# Nanobody mutants against a DUF1289 domain-containing protein

The target was a DUF1289 domain-containing protein from Gammaproteobacteria.

Target sequence: MKPNATTAMEQLIEEVRFTIPFELPVSDLCSGICNGCSKKLIDFLDIEIGDWEQRLQQGEKPGLGDIEKLAKTSRKIYRVLQKNKLV

Starting nanobody, numbered sequentially: QVQLVESGGGSVQAGGSLRLSCAASGSTLFLPAMGWFRQAPGKEREGVAALNVDDGSTYYADSVKGRFTVSLDNAKNTVYLQMNSLKPEDTALYYCAATKRTGDYYLSPRLYDYWGQGTQVTVSA

The two are predicted to dock like this:
Amino acid sequence: MKPNATTAMEQLIEEVRFTIPFELPVSDLCSGICNGCSKKLIDFLDIEIGDWEQRLQQGEKPGLGDIEKLAKTSRKIYRVLQKNKLV
Amino acid sequence: QVQLVESGGGSVQAGGSLRLSCAASGSTLFLPAMGWFRQAPGKEREGVAALNVDDGSTYYADSVKGRFTVSLDNAKNTVYLQMNSLKPEDTALYYCAATKRTGDYYLSPRLYDYWGQGTQVTVSA
Repeated sequence: MKPNATTAMEQLIEEVRFTIPFELPVSDLCSGICNGCSKKLIDFLDIEIGDWEQRLQQGEKPGLGDIEKLAKTSRKIYRVLQKNKLV
Repeated sequence: QVQLVESGGGSVQAGGSLRLSCAASGSTLFLPAMGWFRQAPGKEREGVAALNVDDGSTYYADSVKGRFTVSLDNAKNTVYLQMNSLKPEDTALYYCAATKRTGDYYLSPRLYDYWGQGTQVTVSA
């Protein structure tokens, strides 16, 4: 049985929360030339994930396009963090 | 972890078509690439087709260009291999593979960390 869209979005958010280091201190993010960009990206993703968490809690059902967009955004940000050796 | 399950293999006459599927499950969100590999008896495993998940770029072995198409359905976490104009030399055990690493050569088996069990494709003359 395929997960419904709400379950799929919840699973995506869980994986993002587990994988992206939202709790890194500013000193770790600002210790190199490229790390300022990483903080902005992490903060942006944190806001996007939090928005979806609230919307899901309120009973909103995501579309498949919403899931795909968040997945793409999360992957792009993760790749920047990989290049910056933060993950 | 990541599990890969191939399906769609079988027997077909030369000139025929088959579509292989590879369903990916587990921690798949950040996998940068997936691909198809094949191994004929007595030969080394070789890259057939691969897809960069981040930008959608596709890569093909010269022996299959124009005949095979790799694609990805993100919603289903499934990668496909459409095989057209099949030849007896395409006979092999076909493997789906995925990697956690970014790299420069996506047809290299050494880049890939996760492998399926394989699905047999047999093309008769």

All structures and outcomes here came from computational prediction, not from measurement.

## CDR2 and CDR3

The first mutant had proline in place of Val53, a CDR2 residue resting against target Arg75. The change was predicted to make binding stronger, and this mutant became the incumbent. Pro53 kept the contact and added a backbone hydrogen bond to Arg75. Binder Leu29 also reached that arginine, while framework Asn74 gained hydrogen bonds to it and to target Glu68. Proline's rigid ring may have held the loop in a shape that seated its neighbors better.

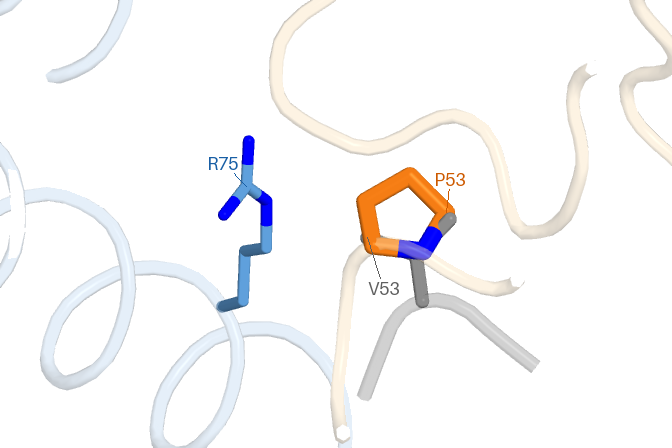
Proline in place of Val53 beside Arg75, with the old side chain gray, the new one orange and target residues blue. Each close-up shows one of several predicted models, with close polar atoms joined by dashes; the text goes by what most predictions agree on, which may be fewer bonds.

Next came asparagine in place of Leu111, which had no lasting target contact from its position in CDR3. The computed call was that binding was up, and Asn111 was carried forward. It made no lasting contact either, so the contacts did not explain the gain.

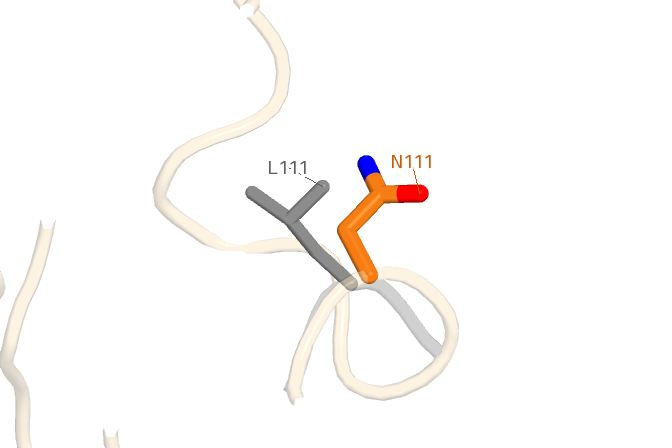
Asparagine in place of Leu111, with no target residue near enough to draw.

Tyrosine in place of Asp54 altered a CDR2 residue that lay against target Arg79 and formed a salt bridge with it. When this was modeled, the complex was greatly destabilized, and the incumbent stood. The mutant could not be placed reliably on the target. Losing the negative charge opposite Arg79 was a likely cause, though the ring's bulk could have contributed.

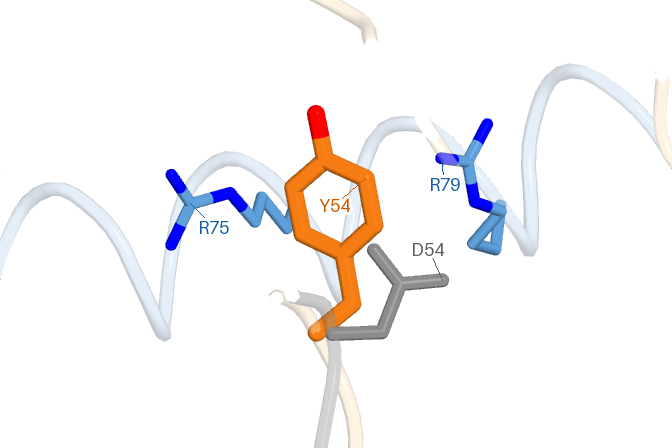
Tyrosine in place of Asp54, overlaid on the earlier design's pose, with target Arg75 and Arg79.

## The flanks of CDR1

One mutant combined tyrosine in place of Pro32, in CDR1, with isoleucine in place of Thr102, in CDR3. The old residues grazed target Arg79 and Gln82, respectively. According to the structural model, the pair sharply decreased binding, and it was dropped. No dependable pose emerged, and neither change could yet be singled out.

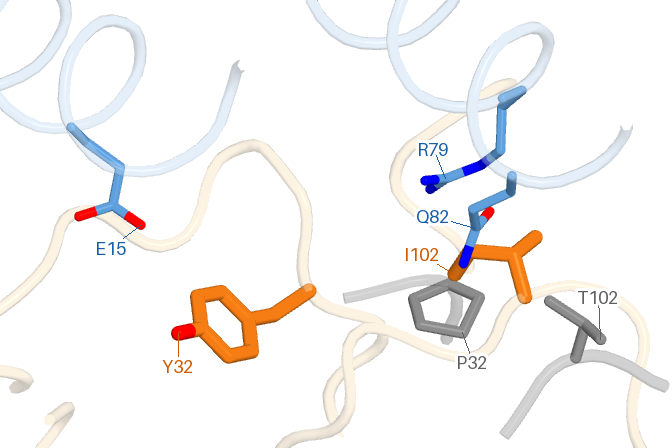
Isoleucine in place of Thr102 and tyrosine in place of Pro32, with target Glu15, Arg79 and Gln82.

Tyrosine in place of Pro32 was then paired with alanine in place of Arg110, a CDR3 residue without a steady target contact. These changes made predicted binding much weaker, and neither was kept. The pose was again uncertain, which cast suspicion on the shared tyrosine.

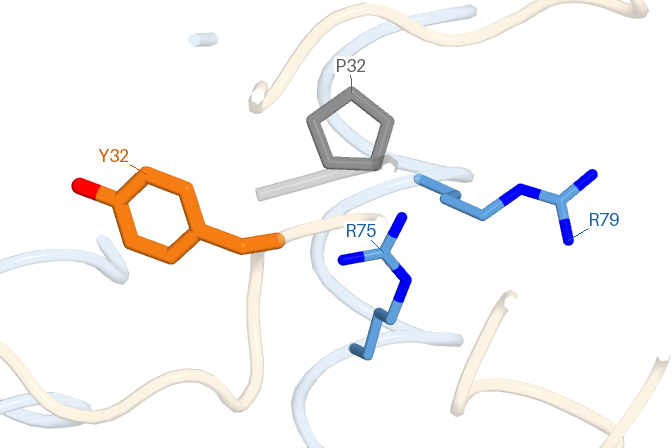
Tyrosine in place of Pro32, with target Arg75 and Arg79.

Earlier in CDR1, a mutant had alanine in place of Ser27 and glutamate in place of Thr28. Ser27 had brushed target Glu15, and the backbone of Thr28 had hydrogen-bonded to it. The computed call had binding far down, so the incumbent remained. The model found no convincing arrangement. Repulsion between the new glutamate and Glu15 was plausible, but the changes were not separated.

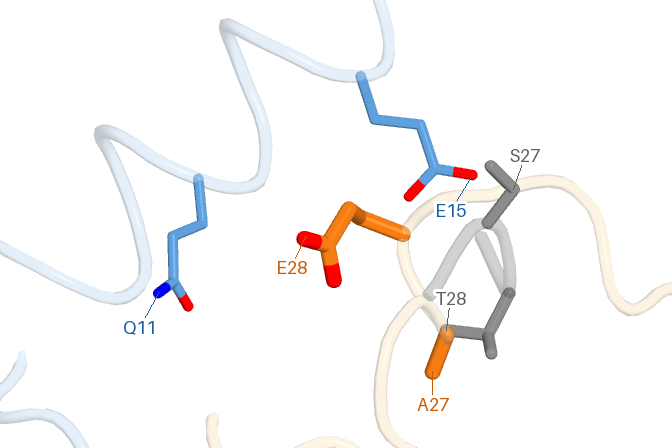
Alanine in place of Ser27 and glutamate in place of Thr28, overlaid on the earlier pose, with target Gln11 and Glu15.

Tyrosine in place of Pro32, the residue grazing target Arg79, was also tried alone. When it was modeled, the complex was severely destabilized, and the mutant was discarded. It too lacked a reliable pose, so this change was enough to account for both earlier losses that included it. Proline probably mattered for shaping CDR1, or the site had no room for a large ring.

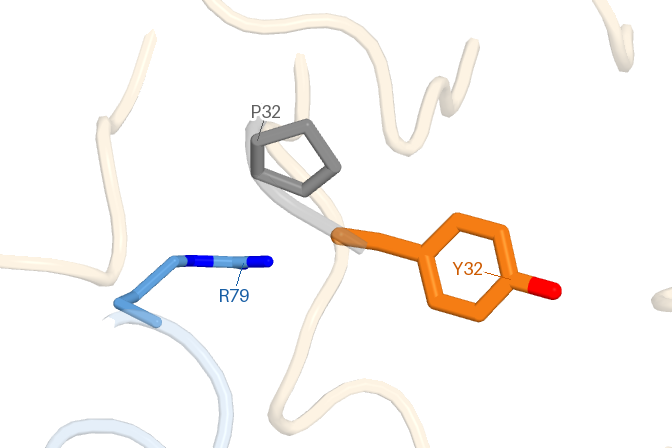
Tyrosine in place of Pro32, overlaid on the earlier pose, with target Arg79.

## The Arg75 patch, CDR3 and the Glu15 edge

Valine in place of Pro53 restored the starting residue where proline had touched and hydrogen-bonded to target Arg75. According to the structural model, this greatly decreased binding, so proline stayed. Valine still touched Arg75 but lacked the hydrogen bond. Binder Asp54 stopped packing against target Arg79, and binder Ala75 left target Ile67. Binder Asp73 moved away from the like-charged target Glu68, evidently too little compensation. These scattered shifts supported a role for proline in positioning the binder.

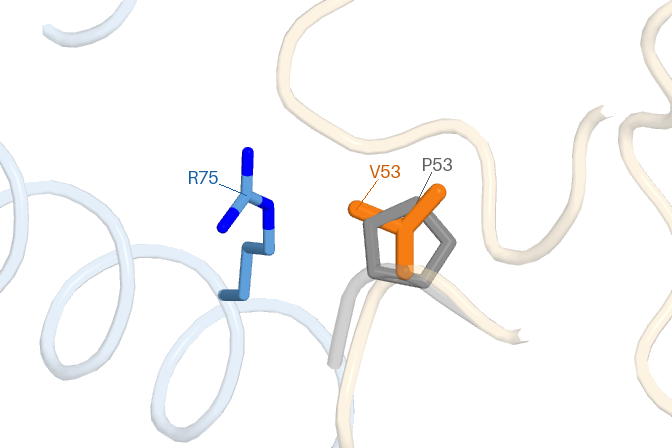
Valine in place of Pro53, with target Arg75.

A CDR3 mutant carried glutamine in place of Arg101, serine in place of Gly103 and arginine in place of Tyr105. None of the old residues consistently touched the target. Together the changes made predicted binding stronger, and all three entered the incumbent. The new residues formed no steady contacts either. An effect on loop shape was possible, but no single change could be credited.

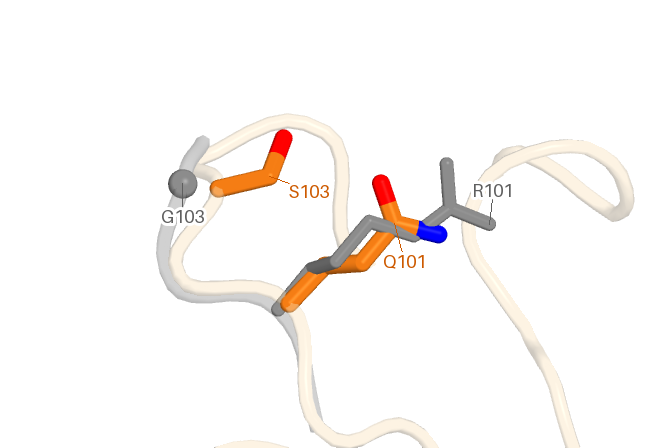
Glutamine in place of Arg101 and serine in place of Gly103, with no target residue within drawing range.

Lysine in place of Ser27 was combined with isoleucine in place of Thr102, at positions that skimmed target Glu15 and Gln82, respectively. The predicted call was that binding was up, and both were retained. Lys27 lay against target Glu15 and Phe18, while Ile102 still only skimmed Gln82. One like-charge pairing, binder Asp73 with target Glu68, disappeared, and another, binder Lys76 with target Lys2, appeared. Lysine's long, positively tipped chain seemed suited to an aromatic and acidic patch, although its contribution was not isolated.

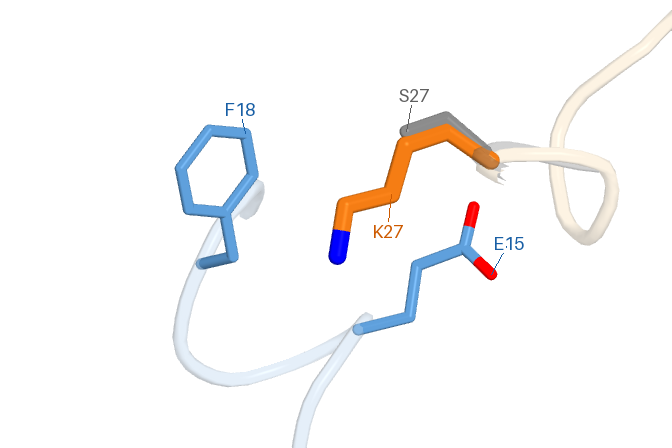
Lysine in place of Ser27, with target Glu15 and Phe18.

## Around target Arg75 and Arg79

The next mutant had glutamine in place of Leu31 and glutamate in place of Asp54. Leu31, in CDR1, had lightly touched target Arg79, the salt-bridge partner of Asp54. When the pair was modeled, the complex was strongly destabilized, and the incumbent held. No trustworthy pose was found despite the preserved negative charge. Either glutamate's extra length or the polar residue at 31 could have been responsible.

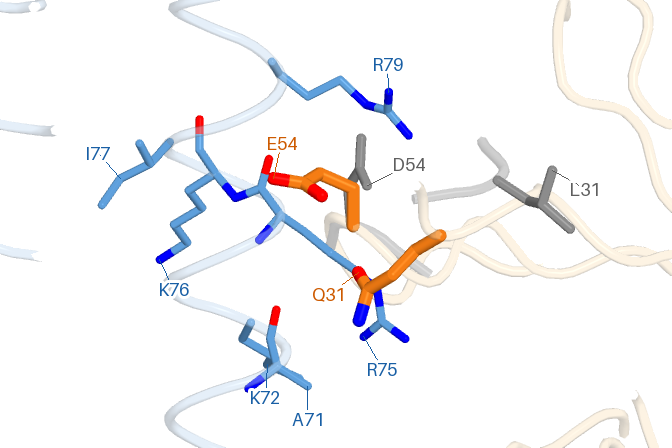
Glutamate in place of Asp54 and glutamine in place of Leu31, overlaid on the earlier pose, with target Ala71, Lys72, Arg75, Lys76, Ile77 and Arg79.

Isoleucine in place of Leu31 rearranged the branching of that side chain at the edge of target Arg79. According to the structural model, it decreased binding substantially and was not adopted. Ile31 still grazed Arg79, and binder Phe30 gained a contact with target Val16. However, Pro53 and Asp54 lost their packing against the two target arginines, and binder Asn74 lost its hydrogen bond to Glu68. Branching nearer the backbone may have distorted CDR1 and shifted the binder.

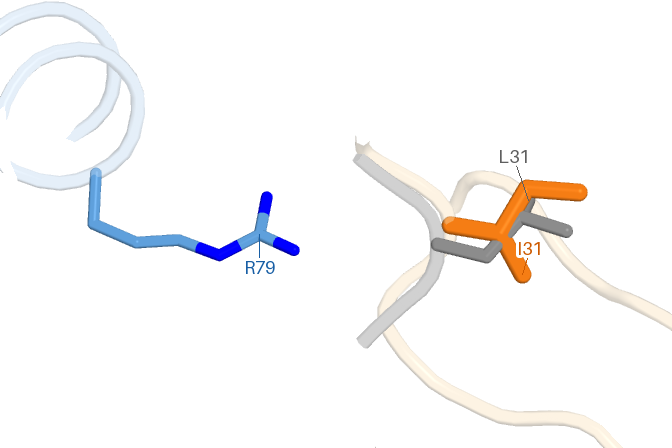
Isoleucine in place of Leu31, with target Arg79.

Leucine in place of Lys27 came with glutamate in place of Pro53. The lysine had rested on target Glu15 and Phe18, and the proline on Arg75. The combination made predicted binding far weaker and was set aside. Leu27 kept both contacts, and binder Phe30 reached target Ile20, but Glu53 scarcely met Arg75. Binder Leu29 and Asn74 lost their hydrogen bonds to Arg75, and Asn74 also lost its bond to Glu68. That pattern pointed toward position 53 without proving it.

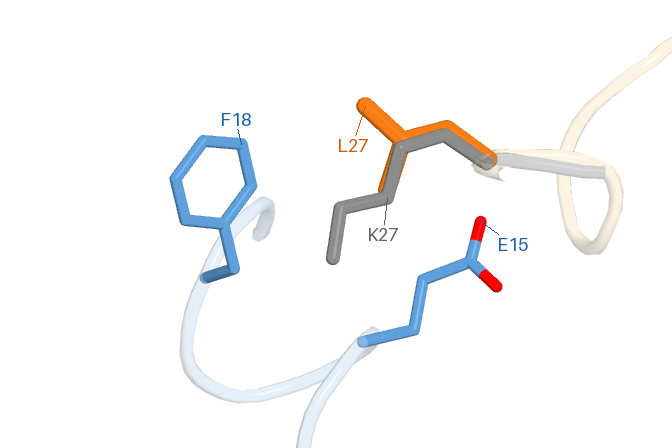
Leucine in place of Lys27, with target Glu15 and Phe18.

Leucine in place of Ile102 altered the CDR3 residue brushing target Gln82. The computed call was that binding was about flat, and the incumbent kept isoleucine. Leu102 brushed both Arg79 and Gln82, and binder Asp73 again approached target Glu68. Such marginal contacts apparently did little to distinguish the isomers.

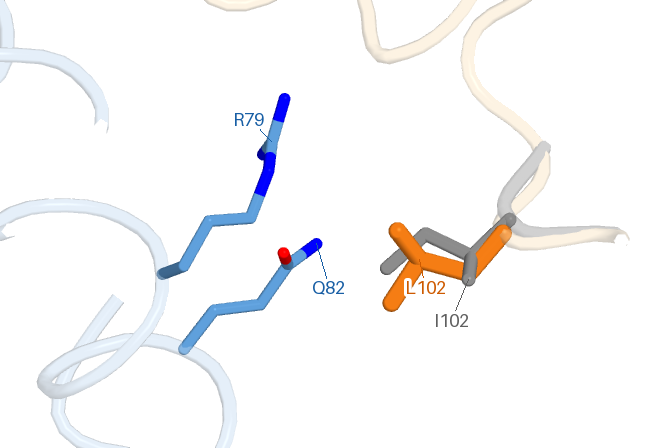
Leucine in place of Ile102, with target Arg79 and Gln82.

Proline in place of Leu31 revisited the light contact with target Arg79. When it was modeled, the complex was heavily destabilized, so leucine remained. The mutant had no well-defined pose. Taken with the isoleucine result, this suggested that Leu31 supported the conformation of CDR1.

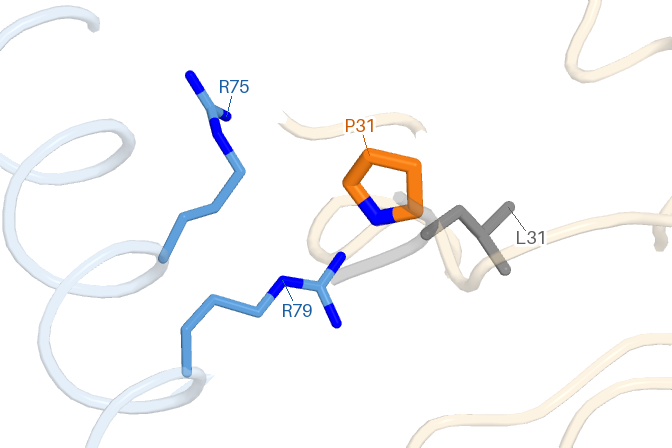
Proline in place of Leu31, with target Arg75 and Arg79.

## Phe30 and CDR2

Leucine in place of Phe30 changed a CDR1 residue nestled among target Thr19, Ser74, Arg75 and Tyr78, with a backbone hydrogen bond to Arg79. According to the structural model, this greatly decreased binding, and phenylalanine was kept. The binder could no longer be confidently positioned. Leucine, though hydrophobic, probably could not fill the site as a broad, flat ring did.

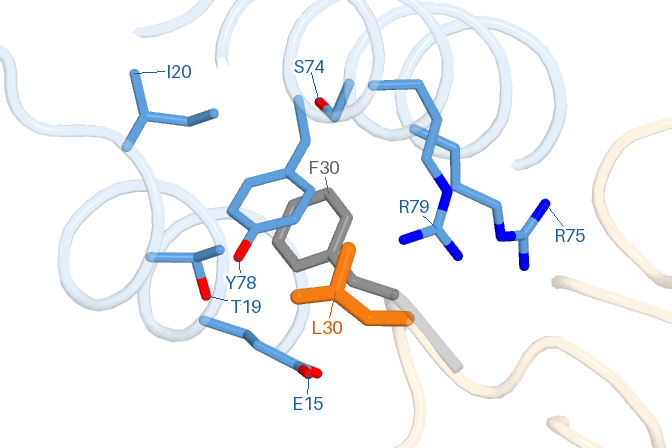
Leucine in place of Phe30, with target Glu15, Thr19, Ile20, Ser74, Arg75, Tyr78 and Arg79.

Another mutant had histidine in place of Phe30, tryptophan in place of Pro53 and tyrosine in place of Asp54. These positions had supplied the ring beside target Tyr78, a contact with Arg75 and the salt bridge to Arg79. The changes made predicted binding much weaker, and none was carried forward. No credible pose resulted. Tyr54 had already been very costly alone, so little could be inferred about the other two.

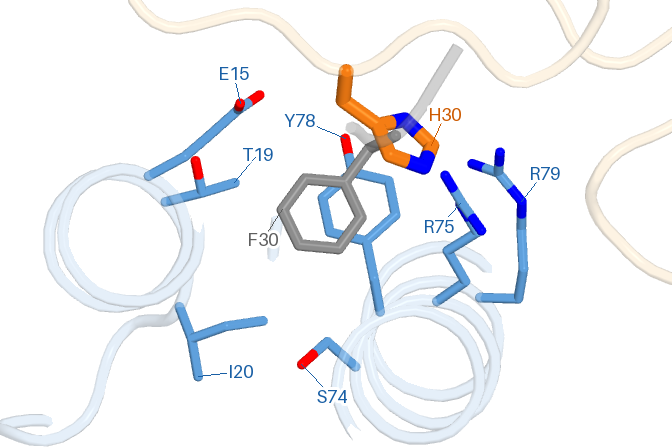
Histidine in place of Phe30, overlaid on the earlier pose, with target Glu15, Thr19, Ile20, Ser74, Arg75, Tyr78 and Arg79.

Glutamate in place of Pro53, the residue against target Arg75, was then tried by itself. The computed call had binding far down, leaving the incumbent unchanged. Glu53 only grazed Arg75. Binder Asp54 gained a salt bridge to that arginine and Phe30 reached target Val16, but binder Asn74 lost both hydrogen bonds. As with valine, giving up proline's backbone constraint seemed the likeliest cause, and an opposite charge did not compensate.

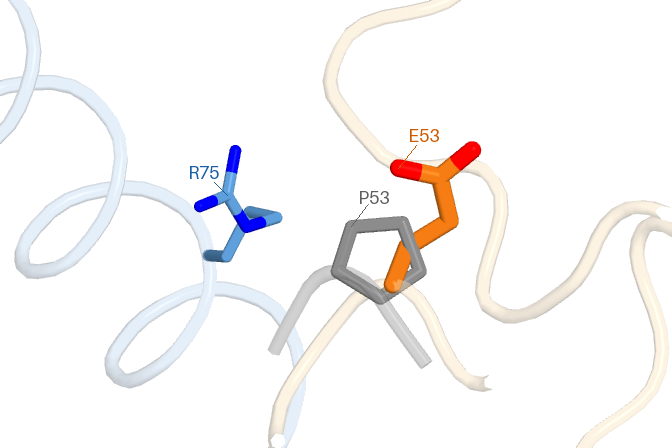
Glutamate in place of Pro53, with target Arg75.

## What the target wants

The best design carried Lys27, Pro53, Gln101, Ile102, Ser103, Arg105 and Asn111. Its predicted binding was far better than that of the starting nanobody, with moderate confidence in the modeled interface.

Final sequence: QVQLVESGGGSVQAGGSLRLSCAASGKTLFLPAMGWFRQAPGKEREGVAALNPDDGSTYYADSVKGRFTVSLDNAKNTVYLQMNSLKPEDTALYYCAATKQISDRYLSPRNYDYWGQGTQVTVSA

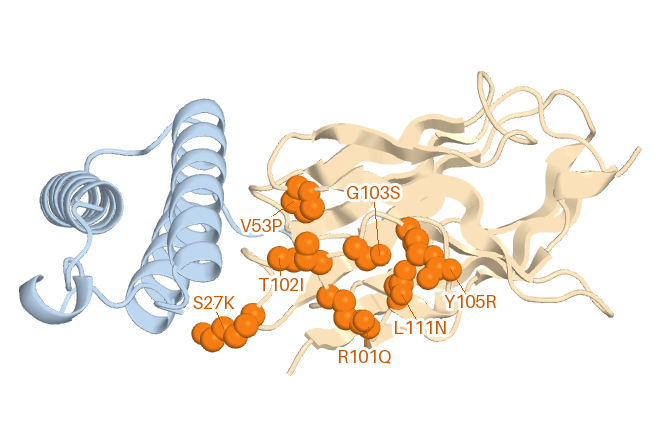
The final complex, with the target pale blue, the binder pale orange and side chains differing from the start as orange spheres.

The predictions favored a binder that met this largely helical surface with CDR1 and CDR2. In CDR1, they favored phenylalanine at 30, among target Thr19, Ser74, Arg75 and Tyr78. Beside it, hydrophobic Leu29 lay against target Leu12, Glu15 and Ala71, and the backbones of Thr28 and Leu29 hydrogen-bonded to Glu15. A long side chain at 27 reached target Phe18, although lysine's benefit was seen only alongside Ile102.

In CDR2, the predictions favored rigid proline at 53 against target Arg75 and short, acidic aspartate at 54 opposite Arg79. Framework Asn74 added hydrogen bonds to target Glu68 and Arg75. CDR3 had little direct contact and accepted several changes, with gains the contacts left unexplained.

The predictions argued against replacing Pro53, shrinking Phe30, putting tyrosine at 32 or 54 and, less certainly, placing an acid beside target Glu15. They also favored leaving Leu31 alone: it hardly touched the target, yet even its isomer was costly.